The target is a BON domain-containing protein from Alcaligenaceae. Its site combines a helical face, adjacent strands and loops.

Target sequence: MIRNKLSRAVVMGAAVLALGACAGDPTPRDTAQYTEDASINTNVQAAVVGVPGVHANNIQVTTYEGVVTLRGTVDNKLAAQNAIQAARQVAGVKKVNFDLQLAQR

The starting design is an 81-residue minibinder: SPDEEDILKRLKKVVDALEGESPKTIFNKARKAFEALLKEKGITPKDVKHASPDIQALYNVFANFEDDPETGLELIKFILQ

Structure prediction before any mutation:
């Protein structure tokens, strides 16, 4: 009468844990993308600070999976346009986002 | 230059009136309006090099961002603010 309840209750169900192993390990490509983003970021920084009206101390460049973001201040609206165009021309850049303000005088 | 100020003012009105349209639609209609305004004022592509920085910036956006109208529109709005 009681035998069927006690003998089976202690076995916990199997958990499906395959998600982490399959999803989390294209490691050589993730490392390559991370290294490529660092190279892109350096090249974008160099290109952008060469634009008249852009000052290295006033602009921040970040790159993630080929998406570049420019933040900070520029001297005028032409400098903003030229900086974004210069960034998009760097090899490996997929998209340029910006959050720019005009410098106060 | 009063003519350049009028171009900027009228282009801003065009962009504002198109609120709600897709970025591609707004970009393309704004480009056509800008070209028409330059022609109305007698400003040729050669003359743009000597125009105000805002006119030069707009000209460059319309020339270079046809393949990325979302970013192009964000730049146009930044310039016209």
């Amino acid at each position: 009468m009681i035998r069927n309840k006690l003998s089976r209750a202690v076995v916990m169900g199997a958990a499906v844990l395959a998600l982490g192993a399959c999803a989390g390990d294209p490691t050589p490509r993730d490392t390559a993308q991370y290294t490529e983003d660092a190279s892109i970021n350096t090249n974008v920084q160099a290109a952008v600070v060469g634009v008249p009206g852009v000052h290295a101390n006033n602009i921040q460049v970040t790159t993630y999976e080929g998406v570049v973001t420019l933040r900070g201040t520029v001297d005028n609206k032409l400098a903003a346009q030229n900086a974004i165009q210069a960034a998009r021309q760097v090899a490996g850049v997929k998209k340029v986002n910006f959050d720019l303000q005009l410098a106060q005088r | 230059s009063p003519d350049e100020e009028d171009i900027l003012k009228r282009l801003k009105k065009v962009v504002d009136a198109l609120e709600g349209e897709s970025p591609k639609t707004i970009f393309n209609k704004a480009r056509k309006a800008f070209e028409a305004l330059l022609k109305e004022k007698g400003i040729t592509p050669k003359d743009v090099k000597h125009a105000s920085p805002d006119i030069q910036a707009l000209y460059n956006v319309f020339a270079n961002f046809e393949d990325d109208p979302e970013t192009g529109l964000e730049l146009i709005k930044f310039i016209l603010q």

All structures and changes in binding here are computed, and no measurement confirms them. Each variant is compared with the incumbent, the best design so far. Edited residues belong to the binder, and the partners they touch belong to the target.

Problem: Thr71, in binder helix 5, hydrogen-bonds to target Lys95. What does T71F do?

Solution: Computed binding goes down sharply, and no reliable pose emerges. Phenylalanine lacks the bonding hydroxyl and may also be too bulky.

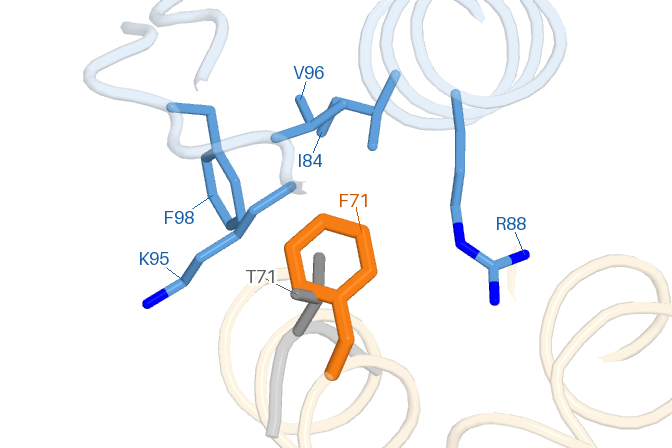
T71F near target Ile84, Lys95 and Phe98, with old side chains gray, new ones orange and target residues blue. The close-ups each come from a single predicted structure, whose polar contacts are dashed; the text follows the consensus of the predictions, so the two can differ.

Problem: Binder loop residue Phe65 touches Ile84, Gln85 and Arg88, while Glu74 lies against Phe98. How do F65Y, T71V and E74Y fare together?

Solution: They are predicted to be very harmful, leaving the pose uncertain. Position 71 again loses its hydroxyl, but no edit can be singled out.

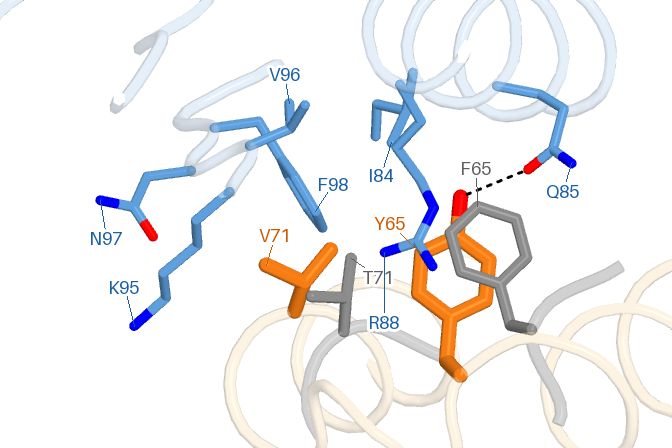
F65Y and T71V with target Ile84, Arg88 and Lys95.

Problem: Binder Asp67 salt-bridges Arg88. In helix 5, Phe78 nestles among Lys77, Ala80, Phe98, Leu100 and Leu102, and Ile79 touches and backbone-bonds Lys77. What follows from D67L, F78V and I79M?

Solution: The variant is far inferior by the score and has no dependable pose. Losing both a charge pair and a large ring plausibly explains this.

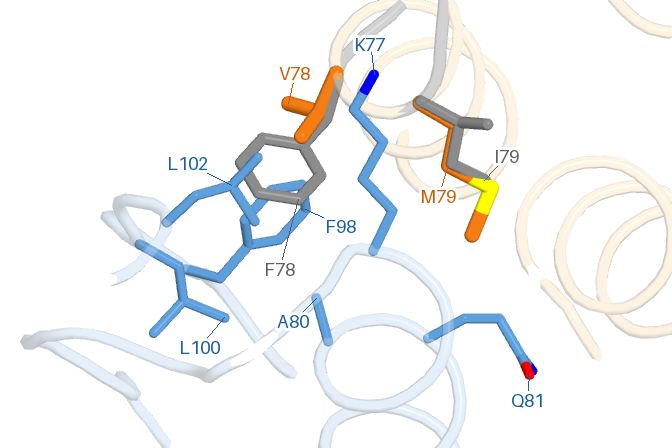
F78V and I79M overlaid on the incumbent's pose, near target Lys77, Phe98 and Leu100.

Problem: D67Q neutralizes the partner of target Arg88, and E74D shortens the side chain against target Phe98. What happens?

Solution: Computed binding goes down. Asp74 still reaches Phe98, but Gln67 makes no lasting contact, so the missing salt bridge is the likelier cause.

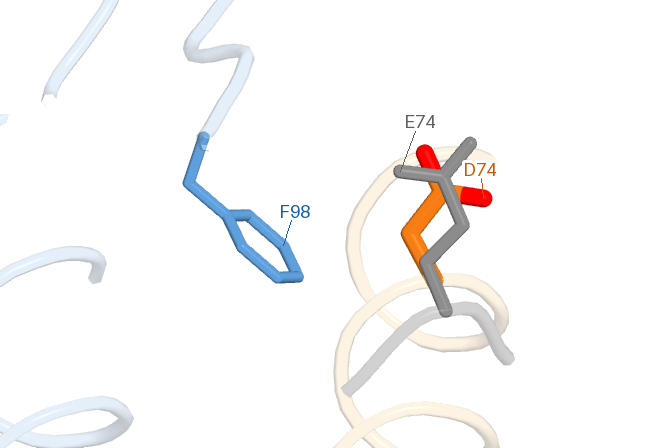
E74D beside target Phe98.

Problem: In binder helix 4, Val61 touches Gln81, and Asn64 touches Gln85 and backbone-bonds Arg88. Loop residue Ile43 has no regular partner. How do I43M, V61T and N64L compare?

Solution: Predicted to be helpful, all three carry forward. Leu64 keeps the same contacts, Thr61 only grazes Gln81, and Met43 stays off the target. Leucine may suit the helix better than asparagine, though its contribution is not isolated.

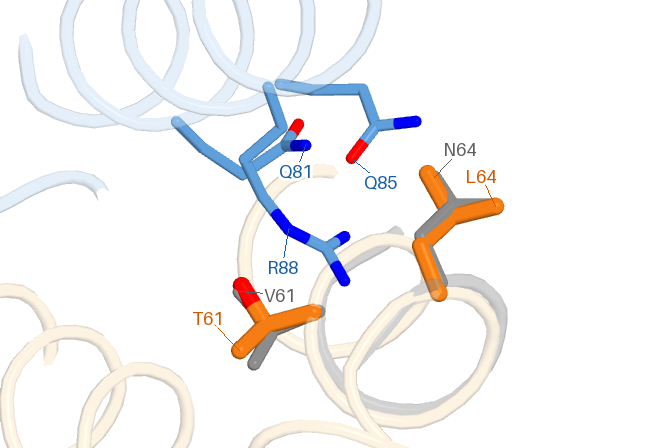
N64L and V61T with target Gln81, Gln85 and Arg88.

Problem: Binder Pro23 in helix 2 and Lys46 in helix 3 have no stable target contact. What do P23S and K46E do?

Solution: The variant is superior by the score and becomes the incumbent. Neither new residue engages the target, so contacts do not explain the gain.

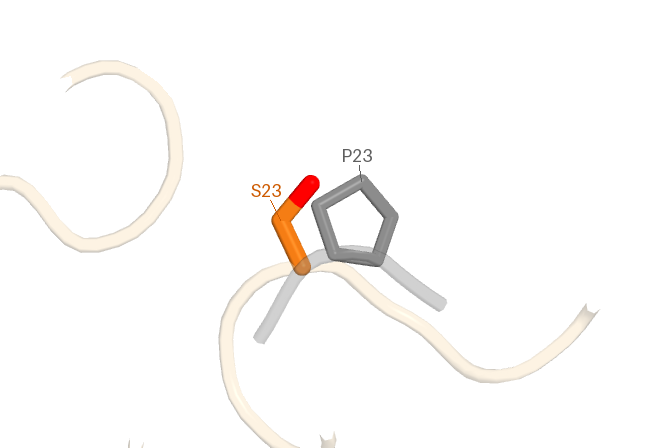
P23S, with no target residue near enough to draw.

Problem: Binder Glu21 sits in a loop without a target partner. What about E21L?

Solution: This edit is predicted to be harmful. Leu21 also has no partner, so any cause may lie within the binder.

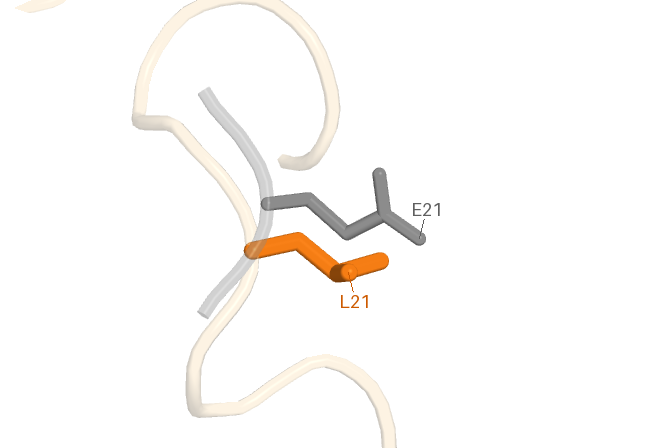
E21L, with no target residue in range.

Problem: Binder Phe78 sits among target Lys77, Ala80, Phe98, Leu100 and Leu102. How does F78W fare?

Solution: Computed binding goes up, and the edit is kept. Trp78 retains those neighbors and hydrogen-bonds to the Leu100 backbone. Its broader ring and indole NH probably suit this mostly nonpolar pocket with an available backbone acceptor. Binder Asp54 and Ala57 now touch Lys77, while Ala57 leaves Leu78 and binder Gln81 loses a backbone bond to Lys77.

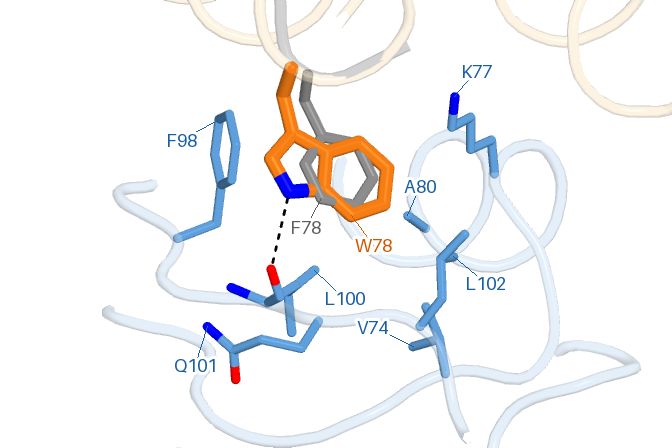
F78W among target Lys77, Ala80, Phe98, Leu100 and Leu102.

Problem: Pro53 in binder helix 4 touches Asn76, and Thr71 bonds to Lys95. What comes of P53Q with T71I?

Solution: The pair is far inferior by the score. Gln53 hydrogen-bonds to Asn76 and reaches Leu78, but Ile71 merely brushes Ile84 and the strand from Lys95 to Phe98. The lost hydroxyl is the suspect, since every variant lacking it fares badly.

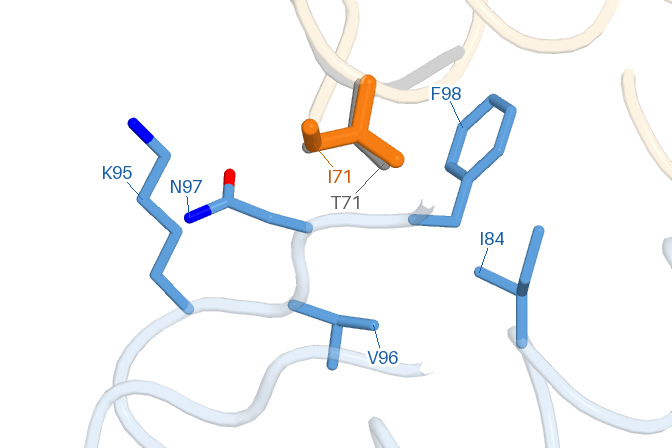
T71I near target Ile84, Lys95, Val96 and Phe98.

Problem: Binder Asp54 salt-bridges Lys77, Leu75 contacts Gln81, Ile84 and Phe98, and Trp78 bonds to Leu100. What do D54S, L75A and W78F yield?

Solution: Computed binding falls steeply, with no trustworthy pose. The edits remove a charge, nonpolar bulk and a hydrogen-bond donor, and any of these could matter.

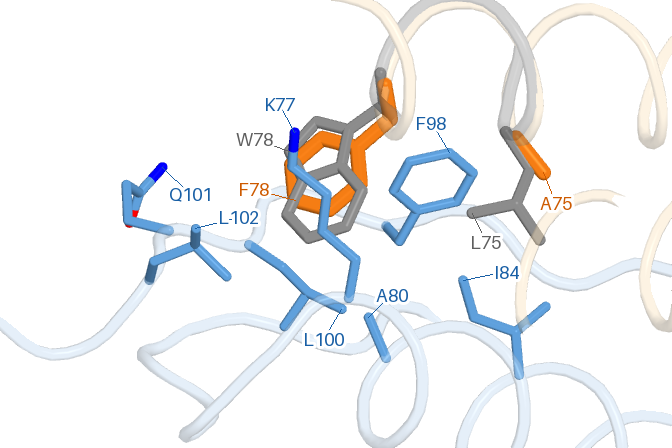
W78F and L75A overlaid on the incumbent's pose, near target Ile84, Phe98 and Leu100.

Problem: Binder loop residue Asp68 skims Arg88, and Leu75 meets Gln81, Ile84 and Phe98. How do D68E and L75F perform?

Solution: They are predicted to be strongly harmful, although Glu68 gains a salt bridge to Arg88 and Phe75 adds Ala80 to its neighbors. The contacts offer no explanation, though the ring may crowd the interface.

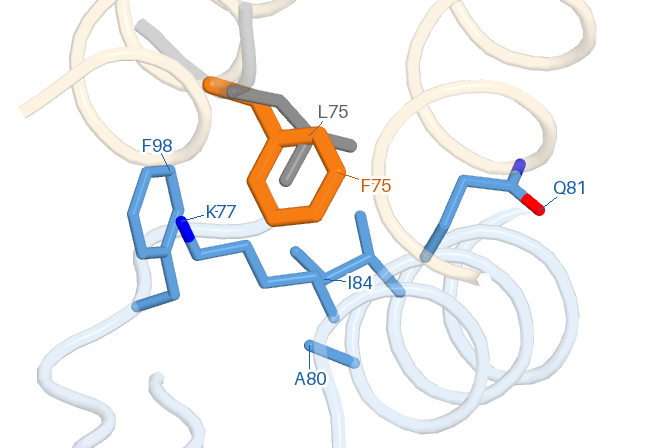
L75F with target Ala80, Gln81, Ile84 and Phe98.

Problem: Binder Pro53 rests against Asn76. What does P53H do alone?

Solution: It is predicted to be harmless but no real gain, so the incumbent stays. His53 hydrogen-bonds to Asn76 and touches Leu78, much as glutamine does. This tolerance further implicates T71I in the earlier pair.

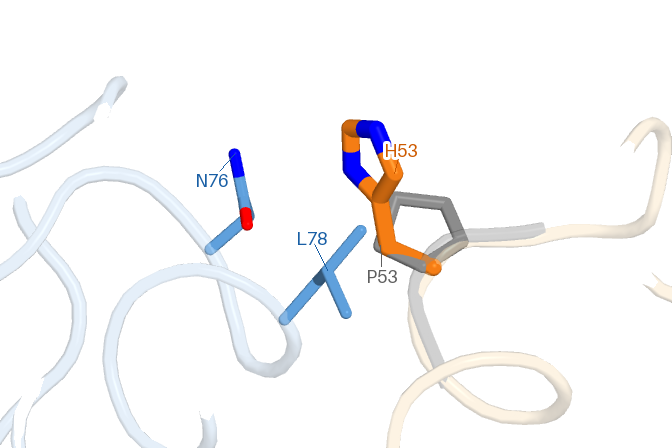
P53H beside target Asn76 and Leu78.

Problem: Binder Asp54 pairs with Lys77, Gln56 touches Leu78, and Phe65 covers Ile84 and Arg88. What results from D54E, Q56I and F65R?

Solution: The variant is much inferior by the score. Ile56 still meets Leu78, but Glu54 touches Lys77 without a salt bridge, and Arg65 disengages, perhaps repelled by Arg88. That arginine gains a salt bridge from binder Glu66 but loses its bond to the backbone of binder Leu64.

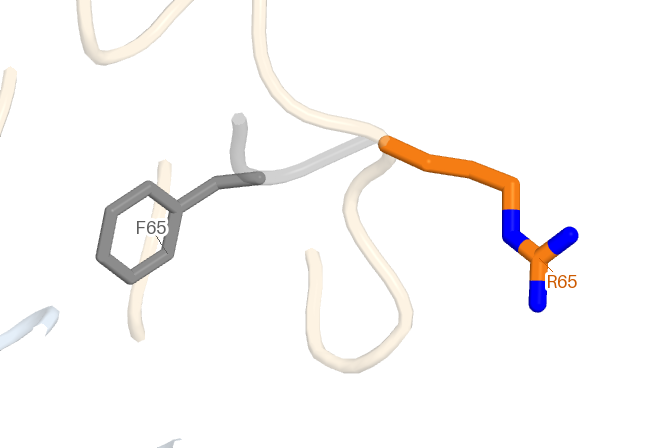
F65R with the old binder overlaid on the new pose and no target residue close enough to draw.

Problem: Ala57 in binder helix 4 lies against Lys77 and Gln81. What is the effect of A57H?

Solution: Computed binding goes down greatly. His57 touches Lys77 and Leu78 and backbone-bonds Gln81, but binder Pro53, Asp54 and Gln56 lose their packing against the target. The larger side chain probably wedges this end of the helix away.

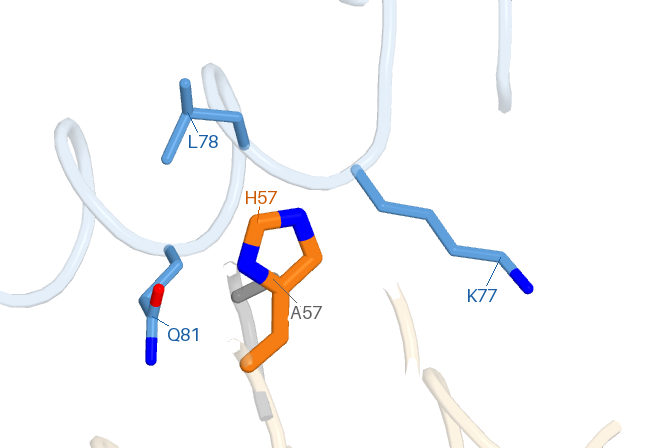
A57H with target Lys77, Leu78 and Gln81.

Problem: Binder Ile79 touches and backbone-bonds Lys77. How does I79M fare alone?

Solution: Computed binding is essentially unchanged, and the edit is not adopted. Met79 keeps both interactions and reaches Gln81. A backbone bond plausibly tolerates such a swap, which suggests that D67L and F78V, its earlier companions, account for that loss.

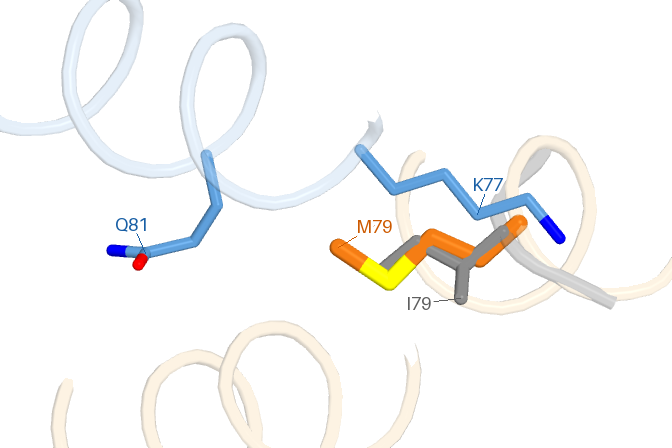
I79M beside target Lys77 and Gln81.

Problem: Binder Asp54 salt-bridges Lys77, and Trp78 fills the pocket by Leu100. What do D54L and W78F do?

Solution: Together they are predicted to be very harmful. Leu54 touches Lys77 but cannot pair with its charge, and Phe78 loses the Leu100 hydrogen bond and the Leu102 contact. Both likely contribute, despite a new salt bridge from binder Asp68 to Lys95.

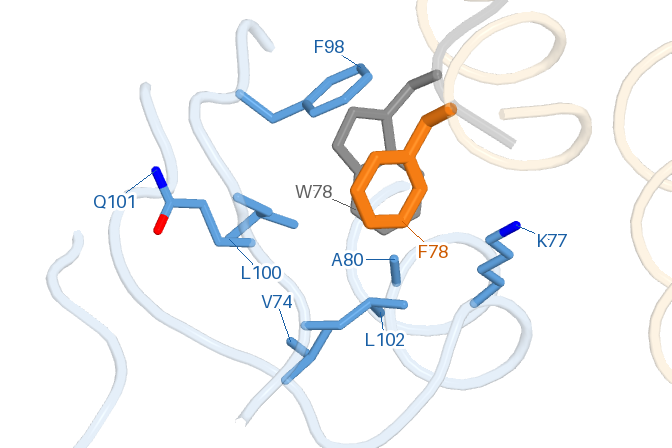
W78F among target Lys77, Phe98, Leu100 and Leu102.

Problem: Ala36 in binder helix 2 has no target partner, and Glu74 leans on Phe98. What about A36S with E74Q?

Solution: The pair is about level by the score, so the incumbent stands. Ser36 stays clear of the target and Gln74 still meets Phe98, suggesting that this contact needs no charge.

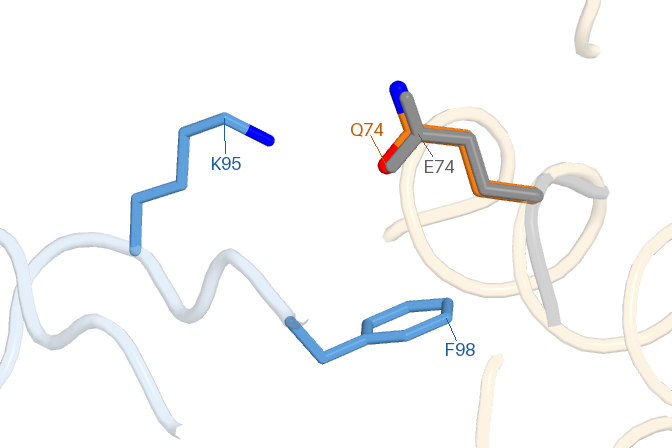
E74Q near target Lys95 and Phe98.

The best design carries P23S, I43M, K46E, V61T, N64L and F78W. It is far superior to the start by the score, with a confidently predicted interface.

Final sequence: SPDEEDILKRLKKVVDALEGESSKTIFNKARKAFEALLKEKGMTPEDVKHASPDIQALYNTFALFEDDPETGLELIKWILQ

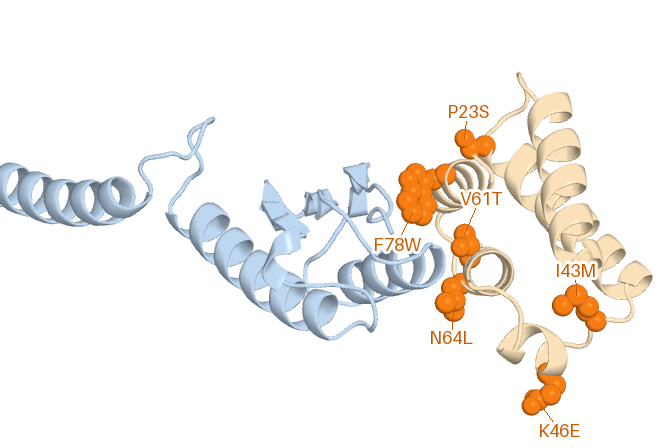
The final complex, with the target pale blue, the binder pale orange and side chains that differ from the start as orange spheres.

The predictions favor a nonpolar center ringed by polar contacts. Binder position 78 does best with tryptophan, which fills the pocket by target Phe98, Leu100 and Leu102 and bonds to the Leu100 backbone. Binder Leu75 and Phe65 cover target Ile84, and their replacements fare badly, though only tested alongside other edits.

Around this center, the predictions favor binder Thr71 for target Lys95, and aspartates at binder positions 54 and 67 for target Lys77 and Arg88. Binder Asn60 bonds to target Gln81 but is never varied, while Leu64 meets target Gln85. Binder positions 53, 74 and 79 tolerate histidine, glutamine and methionine, respectively.

The changes to avoid are bulk at binder position 57, nonpolar residues at 71, smaller side chains at 78 and probably positive charge beside target Arg88. Extra contacts alone do not ensure better predicted binding, especially when they displace existing ones.